# Tuning an antibody against a helix-turn-helix regulator

An arginine projects from a helix of the target, where both chains of an antibody Fv close around it. The target is a helix-turn-helix transcriptional regulator from Sutterellaceae.

Target sequence: MKSEAKFLTRKEVAERLRVSKSTVERMEAAGDIIGIVGFGNKKLYLEADVEKLLDNMCEQIHNRKKAVARLNTI

Starting antibody: VH: QVQLVQSGAEVKKPGASVKVSCKAFGYTFTDDPIHWVRQAPGQGLEWVGWINPNSGDTNYAQKFQGRVTMTRDTSISTAYMELSRLRSDDTAVYYCARAPHETKLLEIWGQGTMVTVSS VL: DIQMTQSPSSVSASVGDRVTIACRASESVFAFLNWYQQRPGKAPQLLIYAADSLMSGVPSRFSGSGSGTDFTLTINSLQPEDFATYYCQQDFLDYTTFGGGTKLEIK

Computed backbone of the complex, before any changes:
């Protein structure tokens, strides 16, 4: 039923998303993902939250199409 | 018809400030952010920042942080961009543009305002 | 900051030609990539959003493709009104950046 939670380092998140570590920091500052302070004060990220972020990006692309459609009705 | 109409051309000396206006027509001004983009003669486009006309919240490109102030007056559907401590490399056409909320799709542009900074 | 590199910086072509313009991001911008056309002396106009979606009223000879870091704008059968400068733009993060532009000139 439950699987063990998997955590990623900031470097691993950046590699998964194909972005820089500084972009991961910007996304965290904006609230797009939440870091958890782990052992040794290292910042860790739940893999499930990273996958949710990817799903949200797909939704944001869809929302652009809706935003453009709204303009066409004015 | 939806449009953005900007104030006229400006000539300034180095060290001065300039304030460019952008008046919105044909839509609810507070619905969508106004972005500012500049273009130096013969050069590409450079994003300056945006303002949320409803809340007054702003976000500036780091290059302009500390020199730019974006404001609005909702009673006259007008956005403003003020750039201070001008220098010659601030000479550019300054555009305002509307983007749908939560996007940076610059779908409606003003006509541009030429700002010339020369001694 | 995410840098957008366009190539070529300029291209000469004839009416009826097919032209492809490239845009490369310094890191993934997913599909958050837009294309603008700017005719001389005019404000830019949004052509394509979300990498491949055309704005209303844009002729079907324009198409966009790509995701991640590599994107292209293709213009089939160039018309006289297509001679302009084209800019890509990422709108992925809390800021946006434009490519340096590609000037399309008549041959």
């Amino acid at each position: 039923m439950k699987s063990e939670a998997k955590f990623l380092t900031r470097k691993e998140v950046a590699e998964r998303l194909r972005v820089s570590k500084s972009t991961v920091e910007r996304m965290e500052a904006a609230g797009d993902i939440i870091g958890i302070v782990g052992f040794g004060n290292k910042k860790l990220y739940l893999e499930a939250d990273v996958e949710k972020l990817l799903d949200n990006m797909c939704e944001q692309i869809h929302n652009r199409k809706k935003a453009v459609a709204r303009l066409n009705t004015i | 018809q939806v449009q953005l109409v900007q104030s006229g051309a400006e000539v300034k000396k180095p060290g001065a400030s300039v304030k460019v206006s952008c008046k919105a027509f044909g839509y609810t001004f507070t619905d969508d952010p106004i972005h500012w983009v500049r273009q130096a003669p013969g050069q590409g486009l450079e994003w300056v920042g945006w303002i949320n006309p409803n809340s007054g919240d702003t976000n500036y490109a780091q290059k302009f942080q500390g020199r730019v102030t974006m404001t609005r007056d909702t009673s006259i559907s007008t956005a403003y961009m003020e750039l201070s401590r001008l220098r010659s490399d601030d000479t550019a056409v300054y555009y305002c543009a509307r983007a749908p909320h939560e996007t940076k799709l610059l779908e409606i542009w003003g006509q541009g305002t030429m700002v010339t900074v020369s001694s | 900051d995410i840098q957008m590199t366009q190539s070529p910086s300029s291209v000469s072509a004839s009416v009826g030609d097919r032209v492809t313009i490239a845009c490369r991001a310094s890191e993934s911008v997913f599909a958050f990539l837009n294309w603008y056309q700017q005719r001389p002396g005019k404000a830019p106009q949004l052509l394509i959003y979300a990498a491949d979606s055309l704005m209303s009223g844009v002729p079907s000879r324009f198409s966009g493709s790509g995701s991640g870091t590599d994107f292209t704008l293709t213009i089939n059968s160039l018309q006289p009104e297509d001679f302009a400068t084209y800019y890509c733009q990422q709108d992925f993060l809390d800021y946006t950046t434009f490519g340096g532009g590609t000037k399309l000139e008549i041959k």

Every structure and outcome here is computed, and none is measured in a laboratory. Each design edits the incumbent, the best design so far, which stays unless beaten. Numbering is sequential along each chain. Antibody residues are marked heavy-chain or light-chain; unmarked residues are the target's.

## The light-chain loops

Design 1 changes light-chain tyrosine 95 to glutamine. The tyrosine, in CDR-L3, rests against Arg26. Is the variant predicted to bind more tightly than the incumbent?

Prediction: No, about as tightly. Glutamine makes no lasting contact, suggesting that the ring's packing is dispensable.

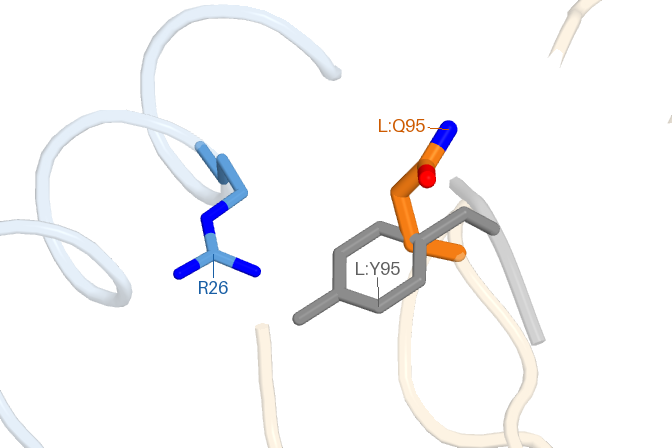
Light-chain tyrosine 95 to glutamine beside Arg26, with the old side chain gray, the new one orange and the target blue. These views use one predicted model apiece and draw its polar contacts as dashes; only those that persist from model to model count as bonds in the text.

Design 2 changes light-chain glutamate 27 to methionine and light-chain serine 28 to tyrosine, in CDR-L1. The glutamate touches Val19 and hydrogen-bonds to Ser20 and Thr23; the serine pairs backbones with Arg18. Is predicted binding stronger, weaker or unchanged?

Prediction: Weaker. No reliable bound arrangement emerges. Methionine cannot reproduce glutamate's hydrogen bonds, but either edit could be responsible.

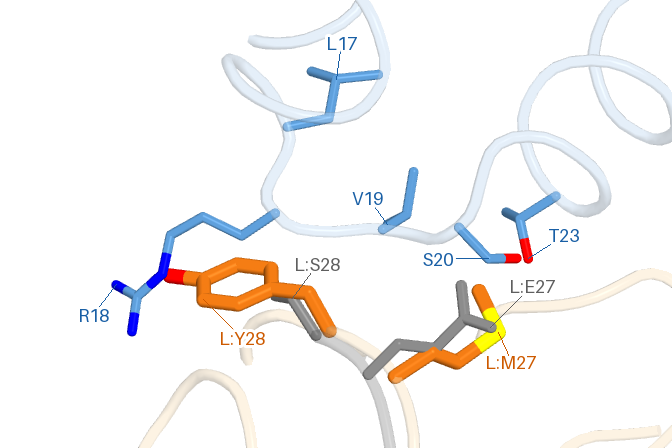
Light-chain glutamate 27 to methionine and serine 28 to tyrosine, overlaid on the earlier pose near Arg18, Ser20 and Thr23.

Design 3 changes light-chain phenylalanine 32 to aspartate and light-chain tyrosine 95 to glutamine. The phenylalanine lies against Met57, Gln60, Ile61 and Arg64, the tyrosine against Arg26. Is the variant worth pursuing?

Prediction: No, it binds worse, and its placement is uncertain. Since the glutamine alone is neutral, the likely cause is a charge replacing a ring on a partly hydrophobic patch.

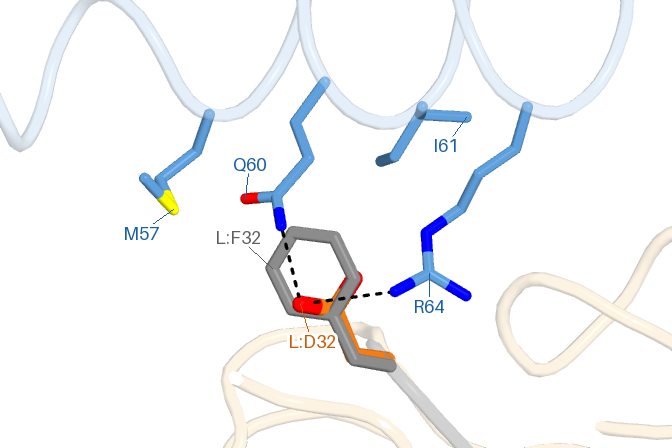
Light-chain phenylalanine 32 to aspartate, with Met57, Gln60, Ile61 and Arg64.

Design 4 changes light-chain threonine 96 to serine, at a CDR-L3 position without consistent target contact. Does modelled binding tighten?

Prediction: Yes, and the edit is carried forward. Serine makes no regular contact either. Heavy-chain Thr103 gains a backbone hydrogen bond to Arg64 and shifts its packing to Ala67 and Val68, while heavy-chain Asp32 loses its salt bridge to Arg70. The benefit seems indirect.

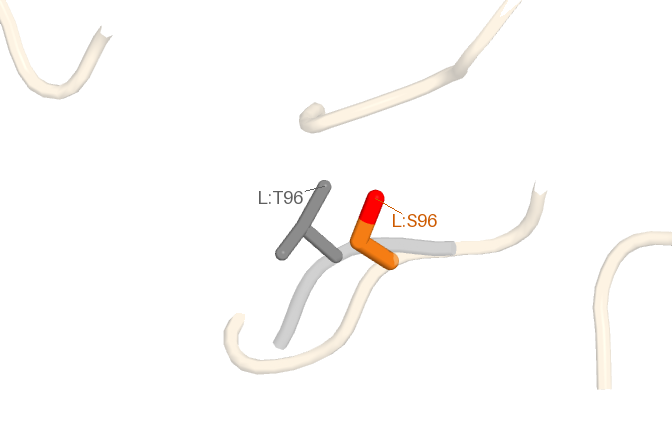
Light-chain threonine 96 to serine, with no target residue close enough to draw.

Design 5 changes light-chain aspartate 94 to glycine. The aspartate forms a salt bridge with Arg26. Is the expected result a stronger binder, a weaker one or no change?

Prediction: No real change. The bridge disappears; perhaps competition with water leaves it worth little.

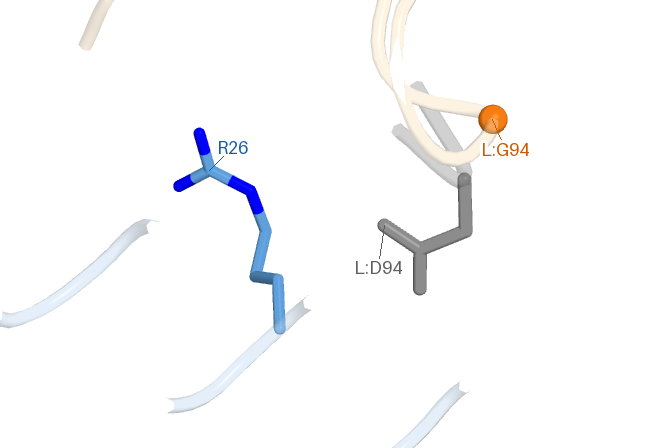
Light-chain aspartate 94 to glycine, with Arg26.

## Around Arg64 and Met57

Design 6 changes heavy-chain leucine 105 to phenylalanine. The leucine, in CDR-H3, leans on Arg64. Is this worth pursuing?

Prediction: No, it binds worse. The ring meets Val68 instead, and heavy-chain Thr103 loses Ala67 and Val68. The extra bulk may displace its neighbor.

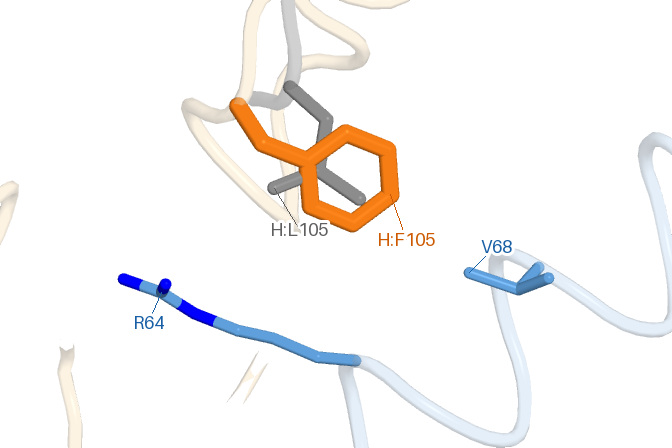
Heavy-chain leucine 105 to phenylalanine, with Arg64 and Val68.

Design 7 changes heavy-chain glutamate 102 to arginine and light-chain phenylalanine 32 to leucine. The glutamate grazes Ala67, Arg70 and Leu71; the phenylalanine covers Met57, Gln60, Ile61 and Arg64. Is tighter binding expected?

Prediction: No, it binds far less tightly. Leucine loses Met57, and the new arginine brushes Arg64. Reduced packing and charge repulsion are both plausible, and cannot be separated here.

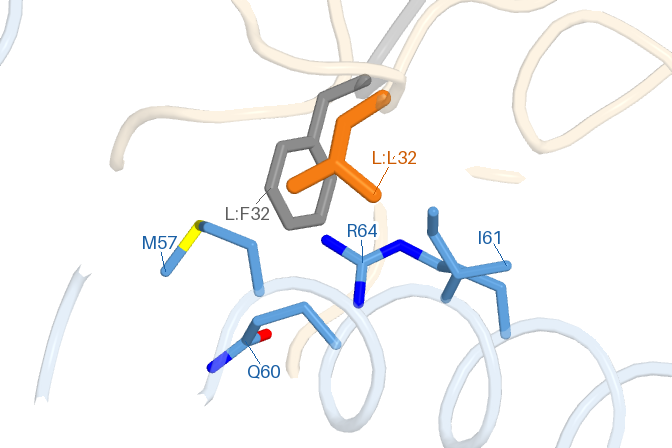
Light-chain phenylalanine 32 to leucine, with Met57, Gln60, Ile61 and Arg64.

Design 8 changes heavy-chain lysine 104 to serine and light-chain phenylalanine 92 to histidine. The lysine skims Arg64; the phenylalanine contacts Met27 and Met57. Is computed binding stronger, weaker or unchanged?

Prediction: Weaker. Serine holds no contact, and histidine only grazes Thr23 and the methionines. A polar ring may suit this greasy patch poorly, though neither edit is isolated.

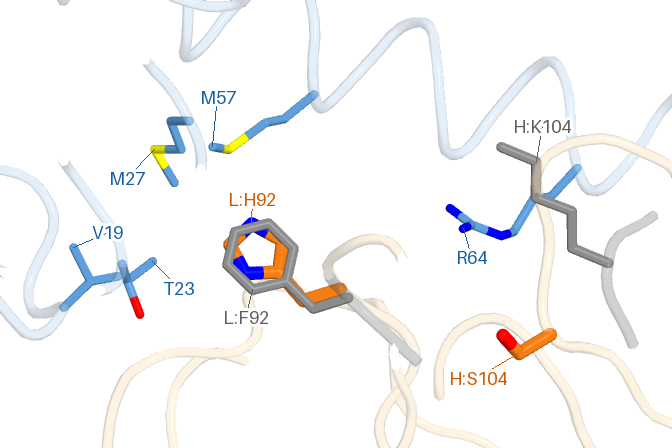
Light-chain phenylalanine 92 to histidine and heavy-chain lysine 104 to serine, with Thr23, Met27, Met57 and Arg64.

## The target loop at Ser20

Design 9 changes light-chain glutamate 27 to isoleucine. The glutamate hydrogen-bonds to Thr23 and to both the backbone and side chain of Ser20. Does this merit pursuing?

Prediction: No, it binds far worse, with no dependable pose. Isoleucine's side chain accepts no hydrogen bonds, so an anchor is probably lost.

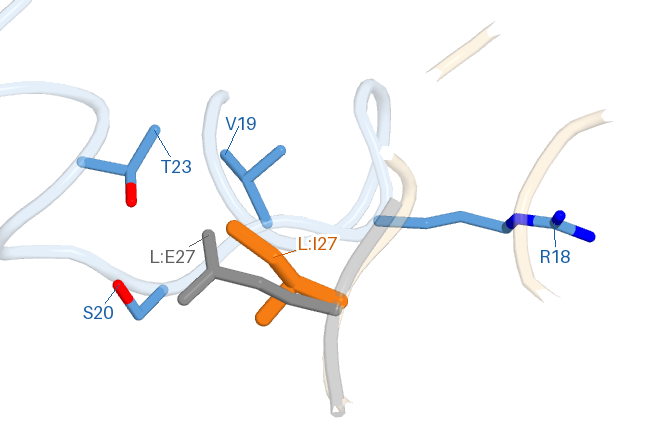
Light-chain glutamate 27 to isoleucine, overlaid on the earlier pose near Val19, Ser20 and Thr23.

Design 10 changes light-chain serine 28 to phenylalanine. The serine touches Arg18, and their backbones share a hydrogen bond. Is the variant predicted to hold more tightly?

Prediction: No, less tightly. Both interactions survive, so the contacts leave the loss unexplained.

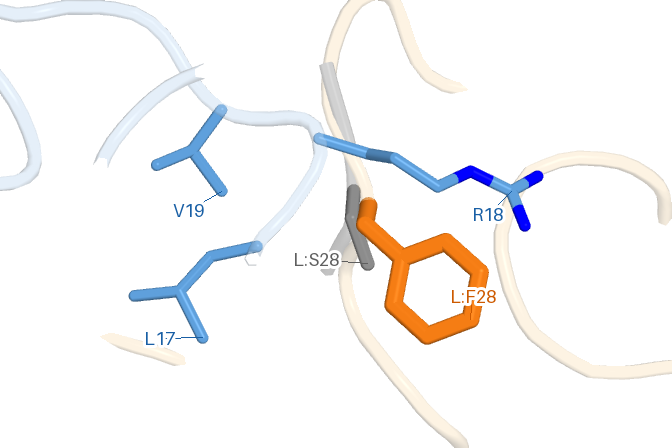
Light-chain serine 28 to phenylalanine, with Leu17, Arg18 and Val19.

## The two ends of the site

Design 11 changes heavy-chain proline 100 to histidine. In the incumbent, this CDR-H3 proline has no persistent target contact. Is predicted binding stronger, weaker or unchanged?

Prediction: Far stronger, making this the incumbent. Histidine reaches Leu71, and its ring probably helps by covering that hydrophobic side chain. Removing proline may also relax the loop.

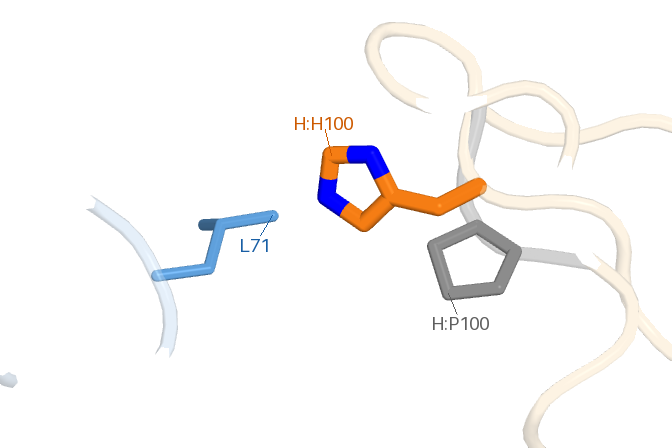
Heavy-chain proline 100 to histidine, with Leu71.

Design 12 changes light-chain glutamate 27 to asparagine. The glutamate touches Val19 and bonds to Ser20 and Thr23. Is the amide worth pursuing?

Prediction: No, it binds far worse. Asparagine keeps Val19 and the bond to Ser20's backbone but loses both hydroxyl partners. Glutamate's reach, charge or both appear necessary.

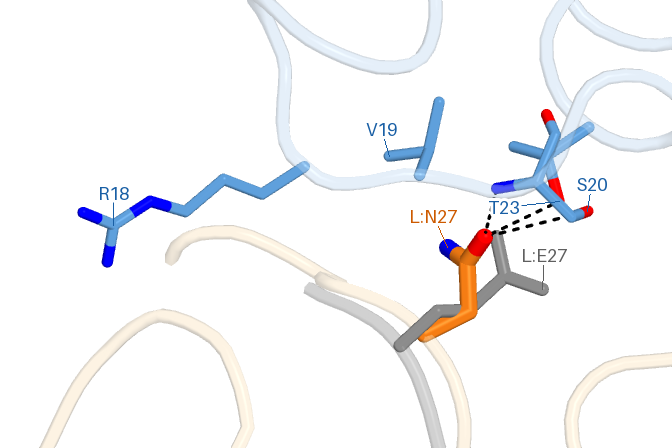
Light-chain glutamate 27 to asparagine, with Val19, Ser20 and Thr23.

## Light-chain rings near Lys65 and Arg26

Design 13 changes light-chain tyrosine 49 to arginine. This framework tyrosine lies across Arg64, Lys65 and Val68. Is modelled binding tighter?

Prediction: No, it is looser. Arginine hydrogen-bonds to the backbones of Arg64 and Lys65, which apparently cannot offset lost packing and added positive charge beside a basic surface.

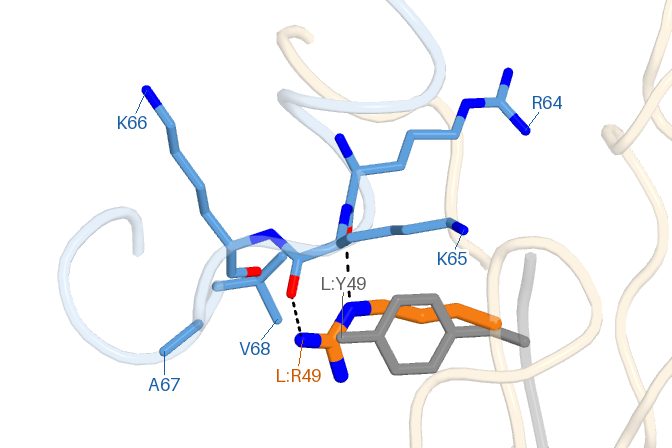
Light-chain tyrosine 49 to arginine, with Arg64, Lys65 and Val68.

Design 14 changes light-chain tyrosine 95 to valine. The tyrosine now both touches and hydrogen-bonds to Arg26. Is expected binding stronger, weaker or unchanged?

Prediction: Essentially unchanged. Valine still touches Arg26, so neither ring nor hydroxyl seems needed.

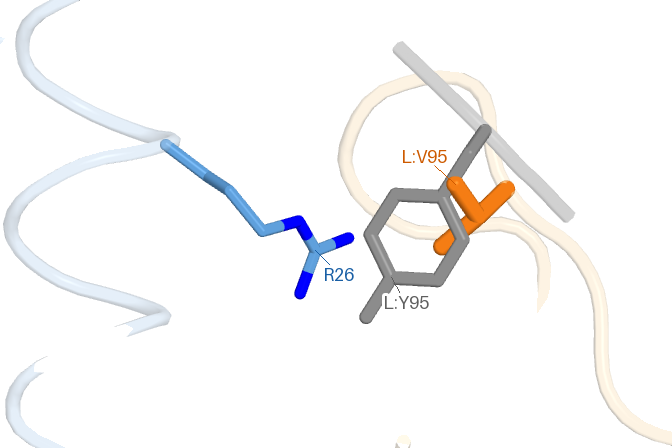
Light-chain tyrosine 95 to valine, with Arg26.

Design 15 changes light-chain phenylalanine 92 to leucine and light-chain tyrosine 95 to glutamine. The phenylalanine meets Met27 and Met57, the tyrosine Arg26. Is the pair worth pursuing?

Prediction: Yes, it binds better, and both edits join the incumbent. The leucine's backbone hydrogen-bonds to Arg26, which the glutamine also touches. Light-chain Phe30 trades Leu54 for Val19 and Met27, suggesting favorable repacking. Glutamine's earlier neutrality points toward the leucine, but that edit is never tested alone.

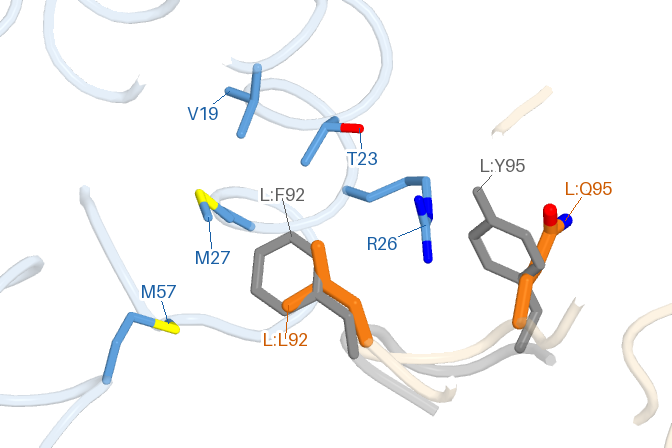
Light-chain phenylalanine 92 to leucine and tyrosine 95 to glutamine, with Val19, Arg26, Met27 and Met57.

## The heavy-chain loops

Design 16 changes heavy-chain lysine 104 to glycine. The lysine now lies along Arg64. Does computed binding tighten?

Prediction: No, it stays about as tight. Glycine scarcely reaches Arg64, implying that the lysine adds little overall.

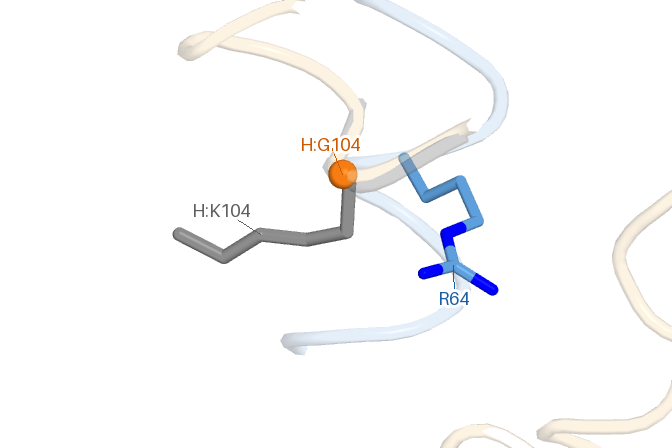
Heavy-chain lysine 104 to glycine, with Arg64.

Design 17 changes heavy-chain alanine 99 to glutamine. The alanine has no regular target partner. Is predicted binding stronger, weaker or unchanged?

Prediction: About unchanged. Glutamine finds no partner either. Heavy-chain Thr103 loses its hydrogen bond to Arg64, apparently at little cost.

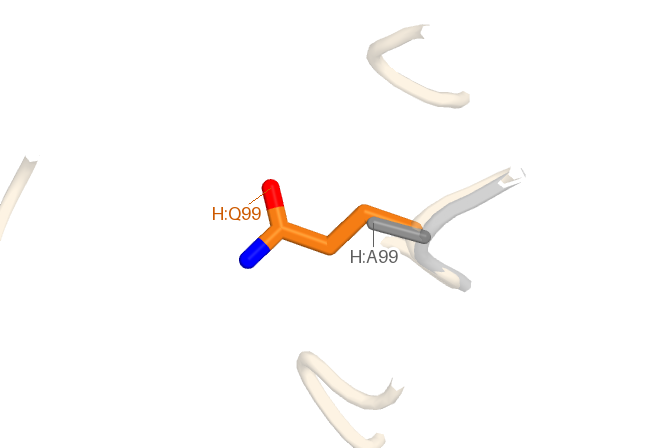
Heavy-chain alanine 99 to glutamine, with no target residue near enough to show.

Design 18 changes heavy-chain proline 33 to tyrosine and heavy-chain lysine 104 to glutamate. The proline, in CDR-H1, makes no lasting contact; the lysine touches Arg64. Is the pair worth pursuing?

Prediction: Not for binding, which is about the same. Tyrosine stays unengaged, while glutamate forms a salt bridge with Arg64. The cost of shedding water may cancel that attraction.

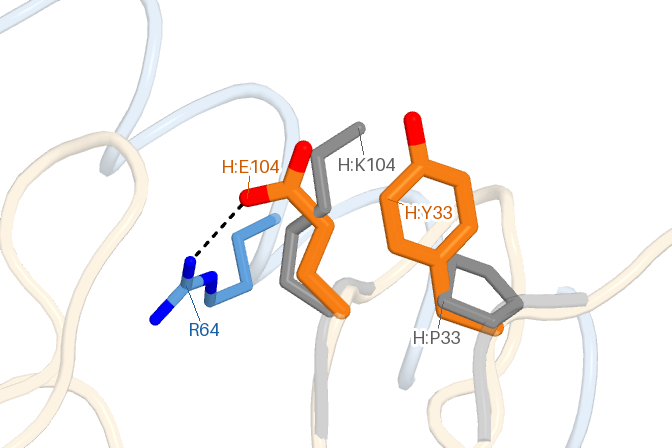
Heavy-chain lysine 104 to glutamate and proline 33 to tyrosine, with Arg64.

## The whole interface

Design 15 is the best overall, predicted to bind far better than the start. It carries heavy-chain His100 and light-chain Leu92, Gln95 and Ser96.

Final antibody: VH: QVQLVQSGAEVKKPGASVKVSCKAFGYTFTDDPIHWVRQAPGQGLEWVGWINPNSGDTNYAQKFQGRVTMTRDTSISTAYMELSRLRSDDTAVYYCARAHHETKLLEIWGQGTMVTVSS VL: DIQMTQSPSSVSASVGDRVTIACRASESVFAFLNWYQQRPGKAPQLLIYAADSLMSGVPSRFSGSGSGTDFTLTINSLQPEDFATYYCQQDLLDQSTFGGGTKLEIK

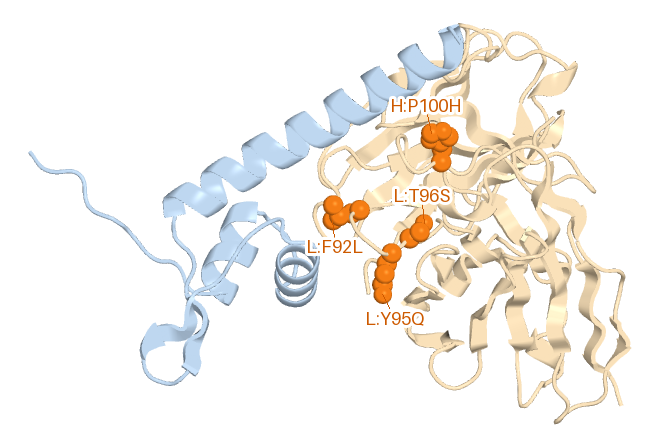
The final complex, with the target pale blue, the antibody pale orange and side chains that differ from the start as orange spheres.

The predictions favor a long carboxylate, light-chain Glu27, against Ser20 and Thr23, with small light-chain Ser28 beside it. From Met57 to Leu71 they favor well-fitted packing: rings at light-chain Phe32, light-chain Tyr49 and heavy-chain His100, and leucine at heavy-chain 105. Light-chain 92 appears to prefer a nonpolar residue, faring best as leucine alongside light-chain Gln95.

Light-chain 94 and 95 and heavy-chain 99 and 104 tolerate change, and salt bridges to Arg26 or from heavy-chain 104 seem to add little. The predictions argue against replacing light-chain Glu27, putting bulky rings at light-chain 28 or heavy-chain 105, and exchanging the light-chain rings around Arg64 for charged side chains.